# Nanobody mutations against a DUF1579 domain-containing protein

The target is a DUF1579 domain-containing protein from Saprospiraceae.

Target sequence: MKKEIENKDFQYEYTGAQYSERELLFKGLKPLTGKQLRKLITNKTVYGDYTMGYKFIADIHESGDTEGINHVGSRDFGKWTIDEDANTLQLVWENHWLDTVTRAYEMNGHIEFYDVDTGRWRTSFKIFENWEKE

Starting nanobody, numbered sequentially along the chain: QVQLQESGGGLVEAGGSLRLSCLGSGLTSSYVLIGWFRQAPGKEREFVASIFSPGGVTNYADSVKGRFTISRDNAKNTVYLQMSSLKPEDTAVYYCAGLRPRRPAVWGQGTQVTVSS

In silico complex, binder last:
Amino acid sequence: MKKEIENKDFQYEYTGAQYSERELLFKGLKPLTGKQLRKLITNKTVYGDYTMGYKFIADIHESGDTEGINHVGSRDFGKWTIDEDANTLQLVWENHWLDTVTRAYEMNGHIEFYDVDTGRWRTSFKIFENWEKE
Amino acid sequence: QVQLQESGGGLVEAGGSLRLSCLGSGLTSSYVLIGWFRQAPGKEREFVASIFSPGGVTNYADSVKGRFTISRDNAKNTVYLQMSSLKPEDTAVYYCAGLRPRRPAVWGQGTQVTVSS
Repeated sequence: MKKEIENKDFQYEYTGAQYSERELLFKGLKPLTGKQLRKLITNKTVYGDYTMGYKFIADIHESGDTEGINHVGSRDFGKWTIDEDANTLQLVWENHWLDTVTRAYEMNGHIEFYDVDTGRWRTSFKIFENWEKE
Repeated sequence: QVQLQESGGGLVEAGGSLRLSCLGSGLTSSYVLIGWFRQAPGKEREFVASIFSPGGVTNYADSVKGRFTISRDNAKNTVYLQMSSLKPEDTAVYYCAGLRPRRPAVWGQGTQVTVSS
């Protein structure tokens, strides 16, 4: 159930997730470990949603590099880092598509990412099965 | 390099319809975004519509929403742009493109669409 009152600062934030992180924890879900997440996403092409309702496709290369293409055909390049002690994924993009540090939850065949400091949803990854490596 | 082949352009009266086709080997299986772009004389190429191969999610420029529909036929390696309620300002060369990470975009040669008033 969506909250009735949102201040002006929240009108520009998009959430693509059915549940808040707090709701997931109440349901008994645990974040993926960094090792689990690395195994799931390394050398995969992922499809995701991010801020403002934009959609992207990105490769998650084992070197720590990522390249994304959004739904209007724009590209960005970035780095991904998994901290296996903190169980977090960090994303940093050259054009700042979505710079974030997150905890990840696997649900309903995709992965949902929540900001480690605020618990707000940041992005979703679905794995694209037909990726061709270079 | 794979080449894309657009077809279906032509002259049409305002209010009319056209369907553009884009065919390329591996287009729907090897490219993660397939899009239509257009360029009018003296203007820069602009985004019209796209489809993400995973999930089939479609996206449109505001100027064409409700009038244009992008779709695909994976068995034929073909992507379509159905254009309805055409206006003179839709006059342009329409290009198909395929994009994927770590490789250059592939483009077709373009097909002319001319909408007369």

All structures and binding effects here are model predictions, not experimental findings.

## F52Y/P101K

Computed binding goes down sharply with F52Y/P101K. In the starting nanobody, F52 in CDR2 rests against target Y47, K55, F56, I57 and H71, while P101 in CDR3 touches target D59 and I69. The candidate adds a hydroxyl at one site and a flexible cation at the other, but yields no reliable pose to show which matters.

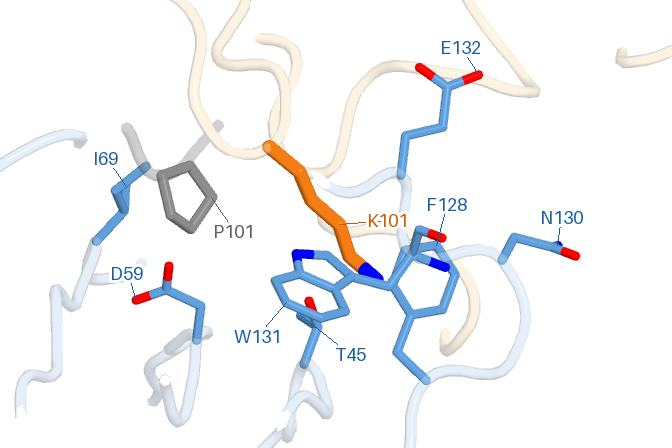
P101K laid onto the starting pose near target D59, I69 and W131, with the old side chain gray, the new one orange and target residues blue. Dashes in these pictures mark polar contacts in a single prediction; only those that persist from model to model count as bonds in the text.

## P101Y

P101Y alone is inferior by the score. It replaces the compact proline beside target D59 and I69 with a large aromatic residue and frees the backbone. The complex is too uncertain for contacts to explain the loss.

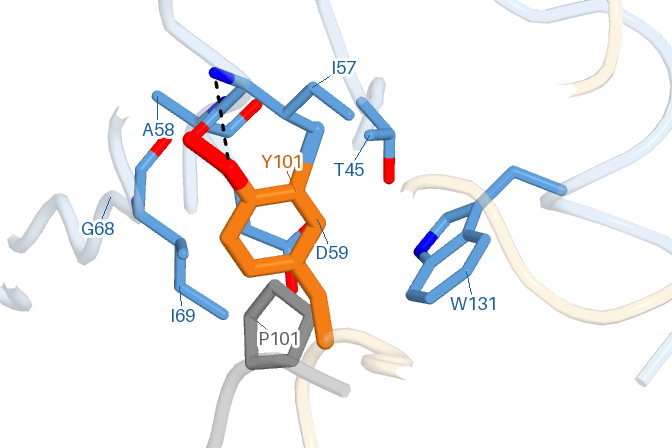
P101Y with target D59, G68 and I69.

## V57I

With V57I, computed binding goes down. The CDR2 valine lies against target Y47 and K55. Isoleucine adds only one carbon, yet the model cannot place this candidate with confidence, and the cause remains unclear.

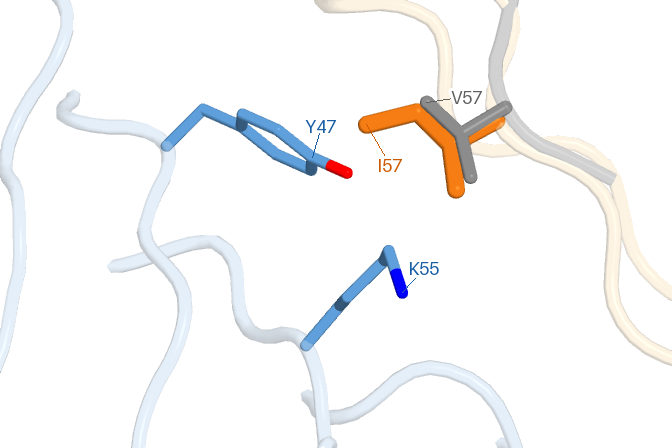
V57I laid onto the starting pose beside target Y47 and K55.

## F52W/R102L

The F52W/R102L candidate is far inferior by the score. Tryptophan enlarges the ring that meets target Y47 and H71. In CDR3, leucine cannot keep R102's salt bridge to target D59. Either could be costly, and no dependable pose emerges.

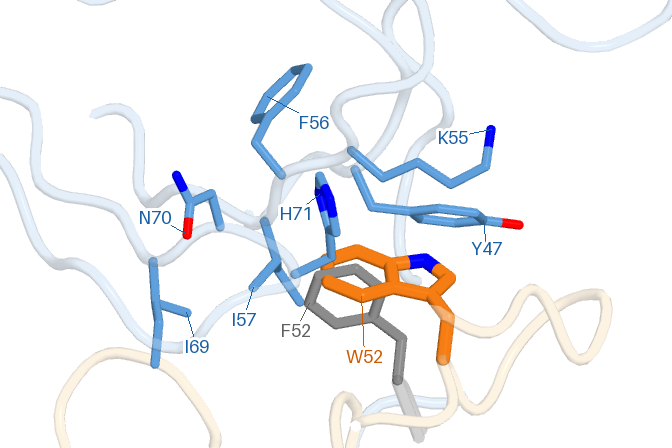
F52W with target Y47, K55, F56, I57 and H71.

## L33R

L33R sends computed binding steeply down. L33 in CDR1 leans on target H71, and arginine brings a long, charged chain to that contact. Without a trustworthy pose, a preference for nonpolar packing here is only an inference.

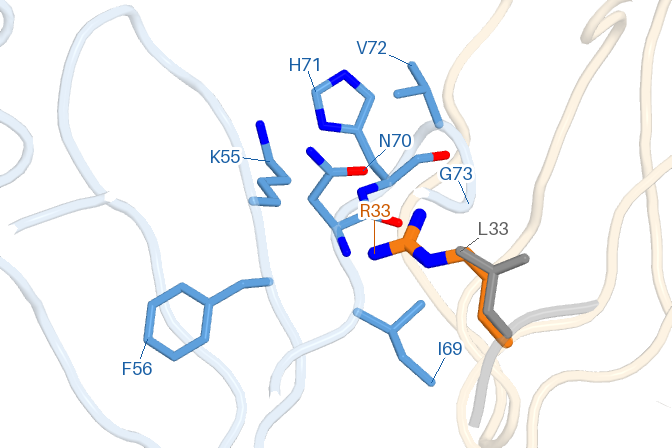
L33R laid onto the starting pose near target I69, N70 and H71.

## L33R/R103K

L33R/R103K is also far inferior by the score, and its placement is uncertain. R103 in CDR3 makes a backbone hydrogen bond to target R75, which lysine could in principle keep. Since L33R alone causes a large loss, this candidate says little about R103K.

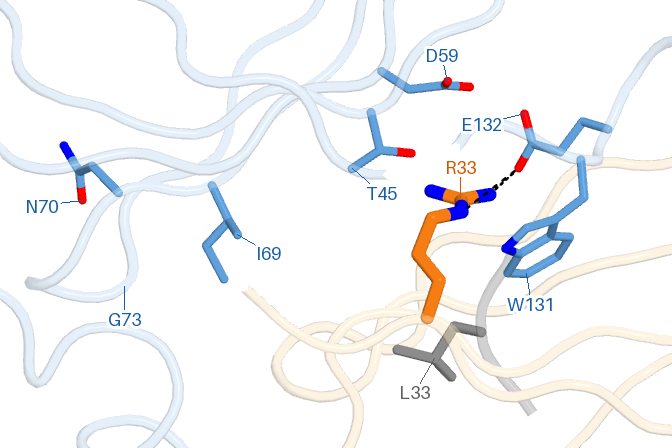
L33R with target D59, I69, N70 and G73.

## L33Q/P54F

For L33Q/P54F, computed binding goes down by a wide margin. Glutamine puts a polar amide where leucine meets target H71, and phenylalanine replaces the CDR2 proline that touches target F128. The prediction settles on no clear arrangement, leaving the two effects unresolved.

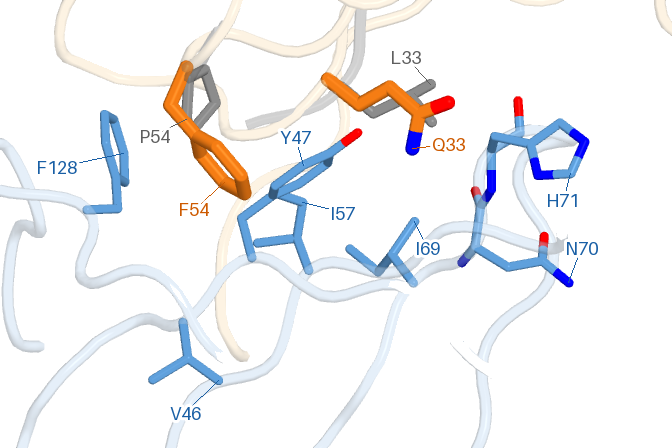
L33Q/P54F laid onto the starting pose near target I57, H71 and F128.

## R102E

R102E is markedly inferior by the score. R102 forms a salt bridge with target D59 and a backbone hydrogen bond to target E67. Glutamate reverses the charge beside these two acids, so repulsion is a plausible cause, though there is no reliable pose to confirm it.

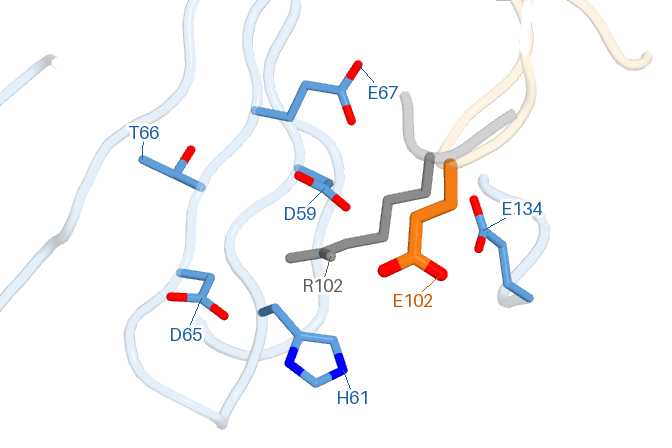
R102E laid onto the starting pose near target D59 and E67.

## F52V/P54Y

Computed binding goes far down with F52V/P54Y. Valine removes the ring spanning target Y47, K55 and H71, while tyrosine adds bulk beside target F128. Lost packing may contribute, but the mutations are not separated and the complex is poorly defined.

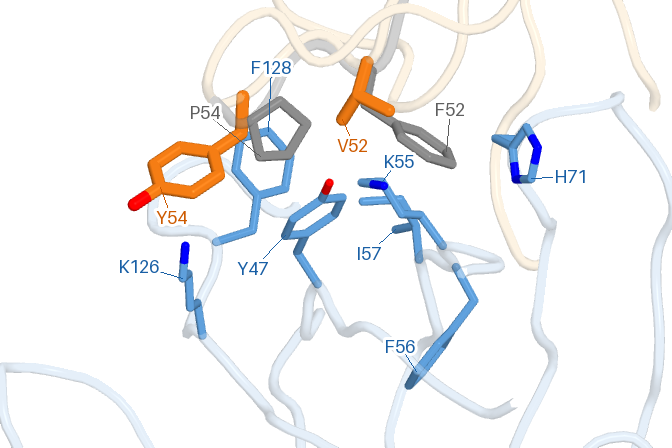
F52V/P54Y laid onto the starting pose near target Y47, H71 and F128.

## L33T/P101Y

The pair L33T/P101Y is much inferior by the score, with no convincing pose. The loss exceeds that of P101Y alone, which suggests that small, polar threonine is a poor substitute for leucine against target H71.

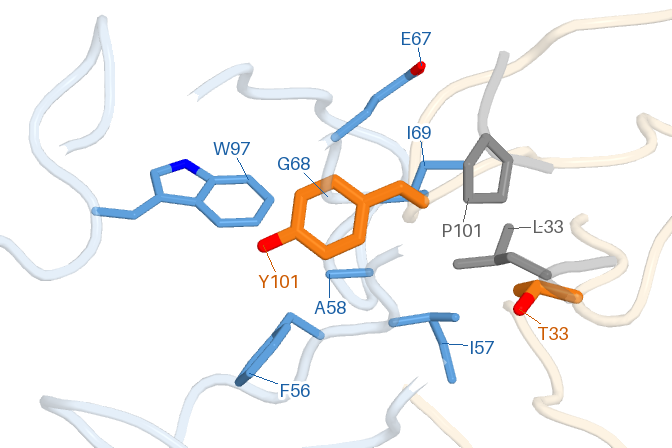
L33T/P101Y laid onto the starting pose near target E67, G68 and I69.

## P54R/L99F

P54R/L99F is superior by the score and becomes the current lead. R54 keeps proline's contact with target F128, and F99 in CDR3 covers target I69 and G73 as leucine did. Binder V32 loses touch with target F128. Arginine may suit the nearby acidic target E129, and a flat ring may fit well over glycine. The contacts change too little to explain the gain or credit either mutation.

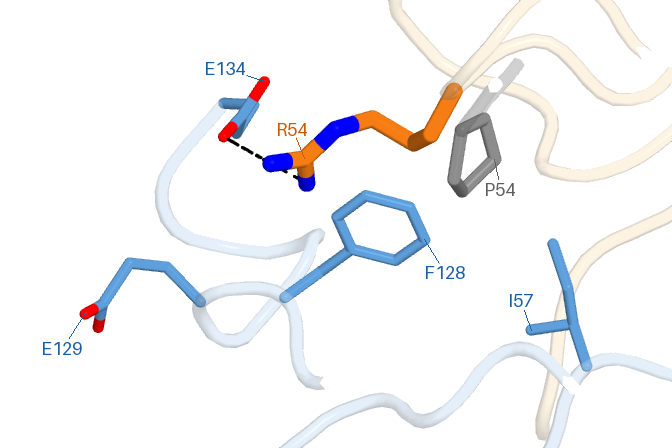
P54R with target I57, F128 and E129.

## G55S/V57L

Adding G55S/V57L to the current lead leaves computed binding essentially unchanged. Binder G55 in CDR2 has no persistent contact, whereas serine reaches target Y47. Leucine at 57 touches target K55 just as valine does. The extra contact brings no net benefit, and neither mutation is kept.

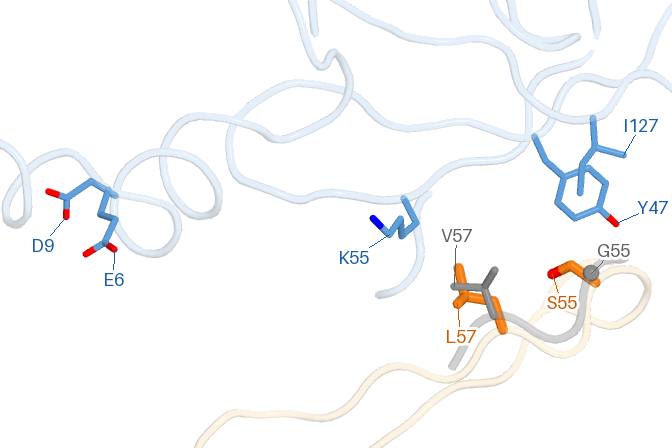
G55S/V57L with target D9, Y47 and K55.

## P101Y with R54 and F99 present

On the current lead, P101Y makes computed binding go up, and it is carried forward. Proline touches target D59, I69 and W131. Tyrosine gives up the W131 contact, but hydrogen bonds to target D59 and lies along target E67, G68 and I69.

The pose shifts. Binder V32 and L33 reach target I69, and R54 gains a backbone hydrogen bond to target Y47. Binder V57 leaves target K55, F99 leaves target I69, and R102 loses its backbone bond to target E67. The same mutation lowers computed binding in the starting design, so its benefit appears to depend on P54R, L99F or both.

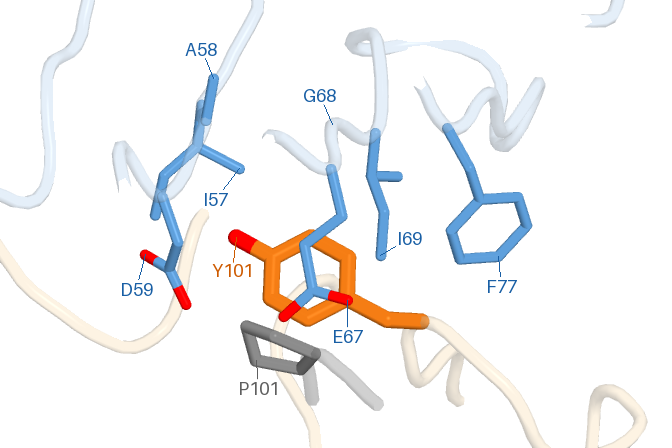
P101Y with target D59, E67, G68 and I69.

## G55I

The G55I candidate is superior by the score and takes over as the current lead. Glycine only grazes target D9, Y47 and E129, while isoleucine sits against the rings of target Y47 and F128. Binder R54 loses its backbone bond to target Y47 and a salt bridge with target E129. The added hydrophobic packing probably outweighs these losses, offering more surface than serine did on an earlier lead.

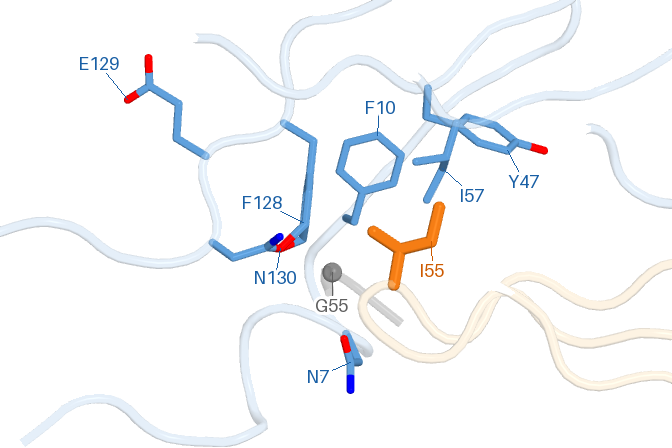
G55I with target Y47, F128 and E129.

## V32L/V57I

Computed binding goes up with V32L/V57I, and both mutations are kept. In CDR1, V32 touches target I57 and I69, while leucine retains only the latter. At binder position 57, valine meets target Y47 alone, but isoleucine also reaches target F10 and Y12.

Elsewhere, binder T58 hydrogen bonds to the backbone of target F10, framework F37 meets target V72, and R54 regains its salt bridge with target E129. V57I alone is unfavorable in the starting design, so the intervening pose shift or V32L may be what lets it fit. Neither mutation is isolated here.

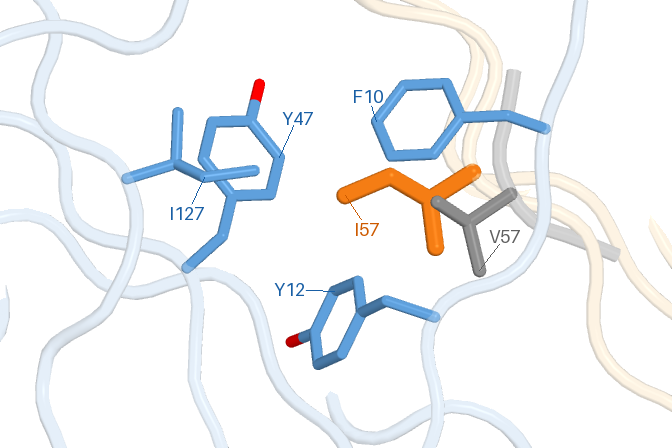
V57I with target F10, Y12 and Y47.

## The final design

The best design overall carries V32L/P54R/G55I/V57I/L99F/P101Y. It is far superior to the start by the score, and its interface is predicted with confidence.

Final sequence: QVQLQESGGGLVEAGGSLRLSCLGSGLTSSYLLIGWFRQAPGKEREFVASIFSRIGITNYADSVKGRFTISRDNAKNTVYLQMSSLKPEDTAVYYCAGFRYRRPAVWGQGTQVTVSS

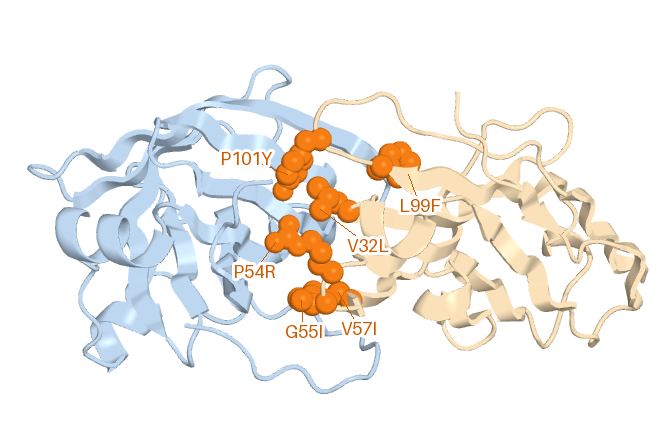
The final complex, with the target pale blue, the binder pale orange and side chains that differ from the start as orange spheres.

## What this target wants from a binder

The predictions favor hydrophobic CDR2 side chains around target Y47. Binder F52 spans target Y47 to H71, binder I55 meets target Y47 and I127, and binder I57 extends to target F10 and Y12. Binder G56 and T58 add backbone hydrogen bonds with target F10.

Around target I69, H71 and V72, the favored residues are nonpolar or aromatic: binder L32, L33, F37, F47, F99 and Y101, the last also hydrogen bonding to target D59. Arginines suit the acidic edges, with binder R54, R72 and R102 pairing with target E129, D9 and E67, respectively. Binder R100 and R103 make backbone hydrogen bonds to target R75.

The predictions disfavor arginine at binder position 33, probably other polar residues there too, and glutamate at 102. Keeping F52 is prudent, although its replacements appear only in pairs. Tyrosine at 101 and isoleucine at 57 are favored only alongside other mutations, so neither should be assumed to help on its own.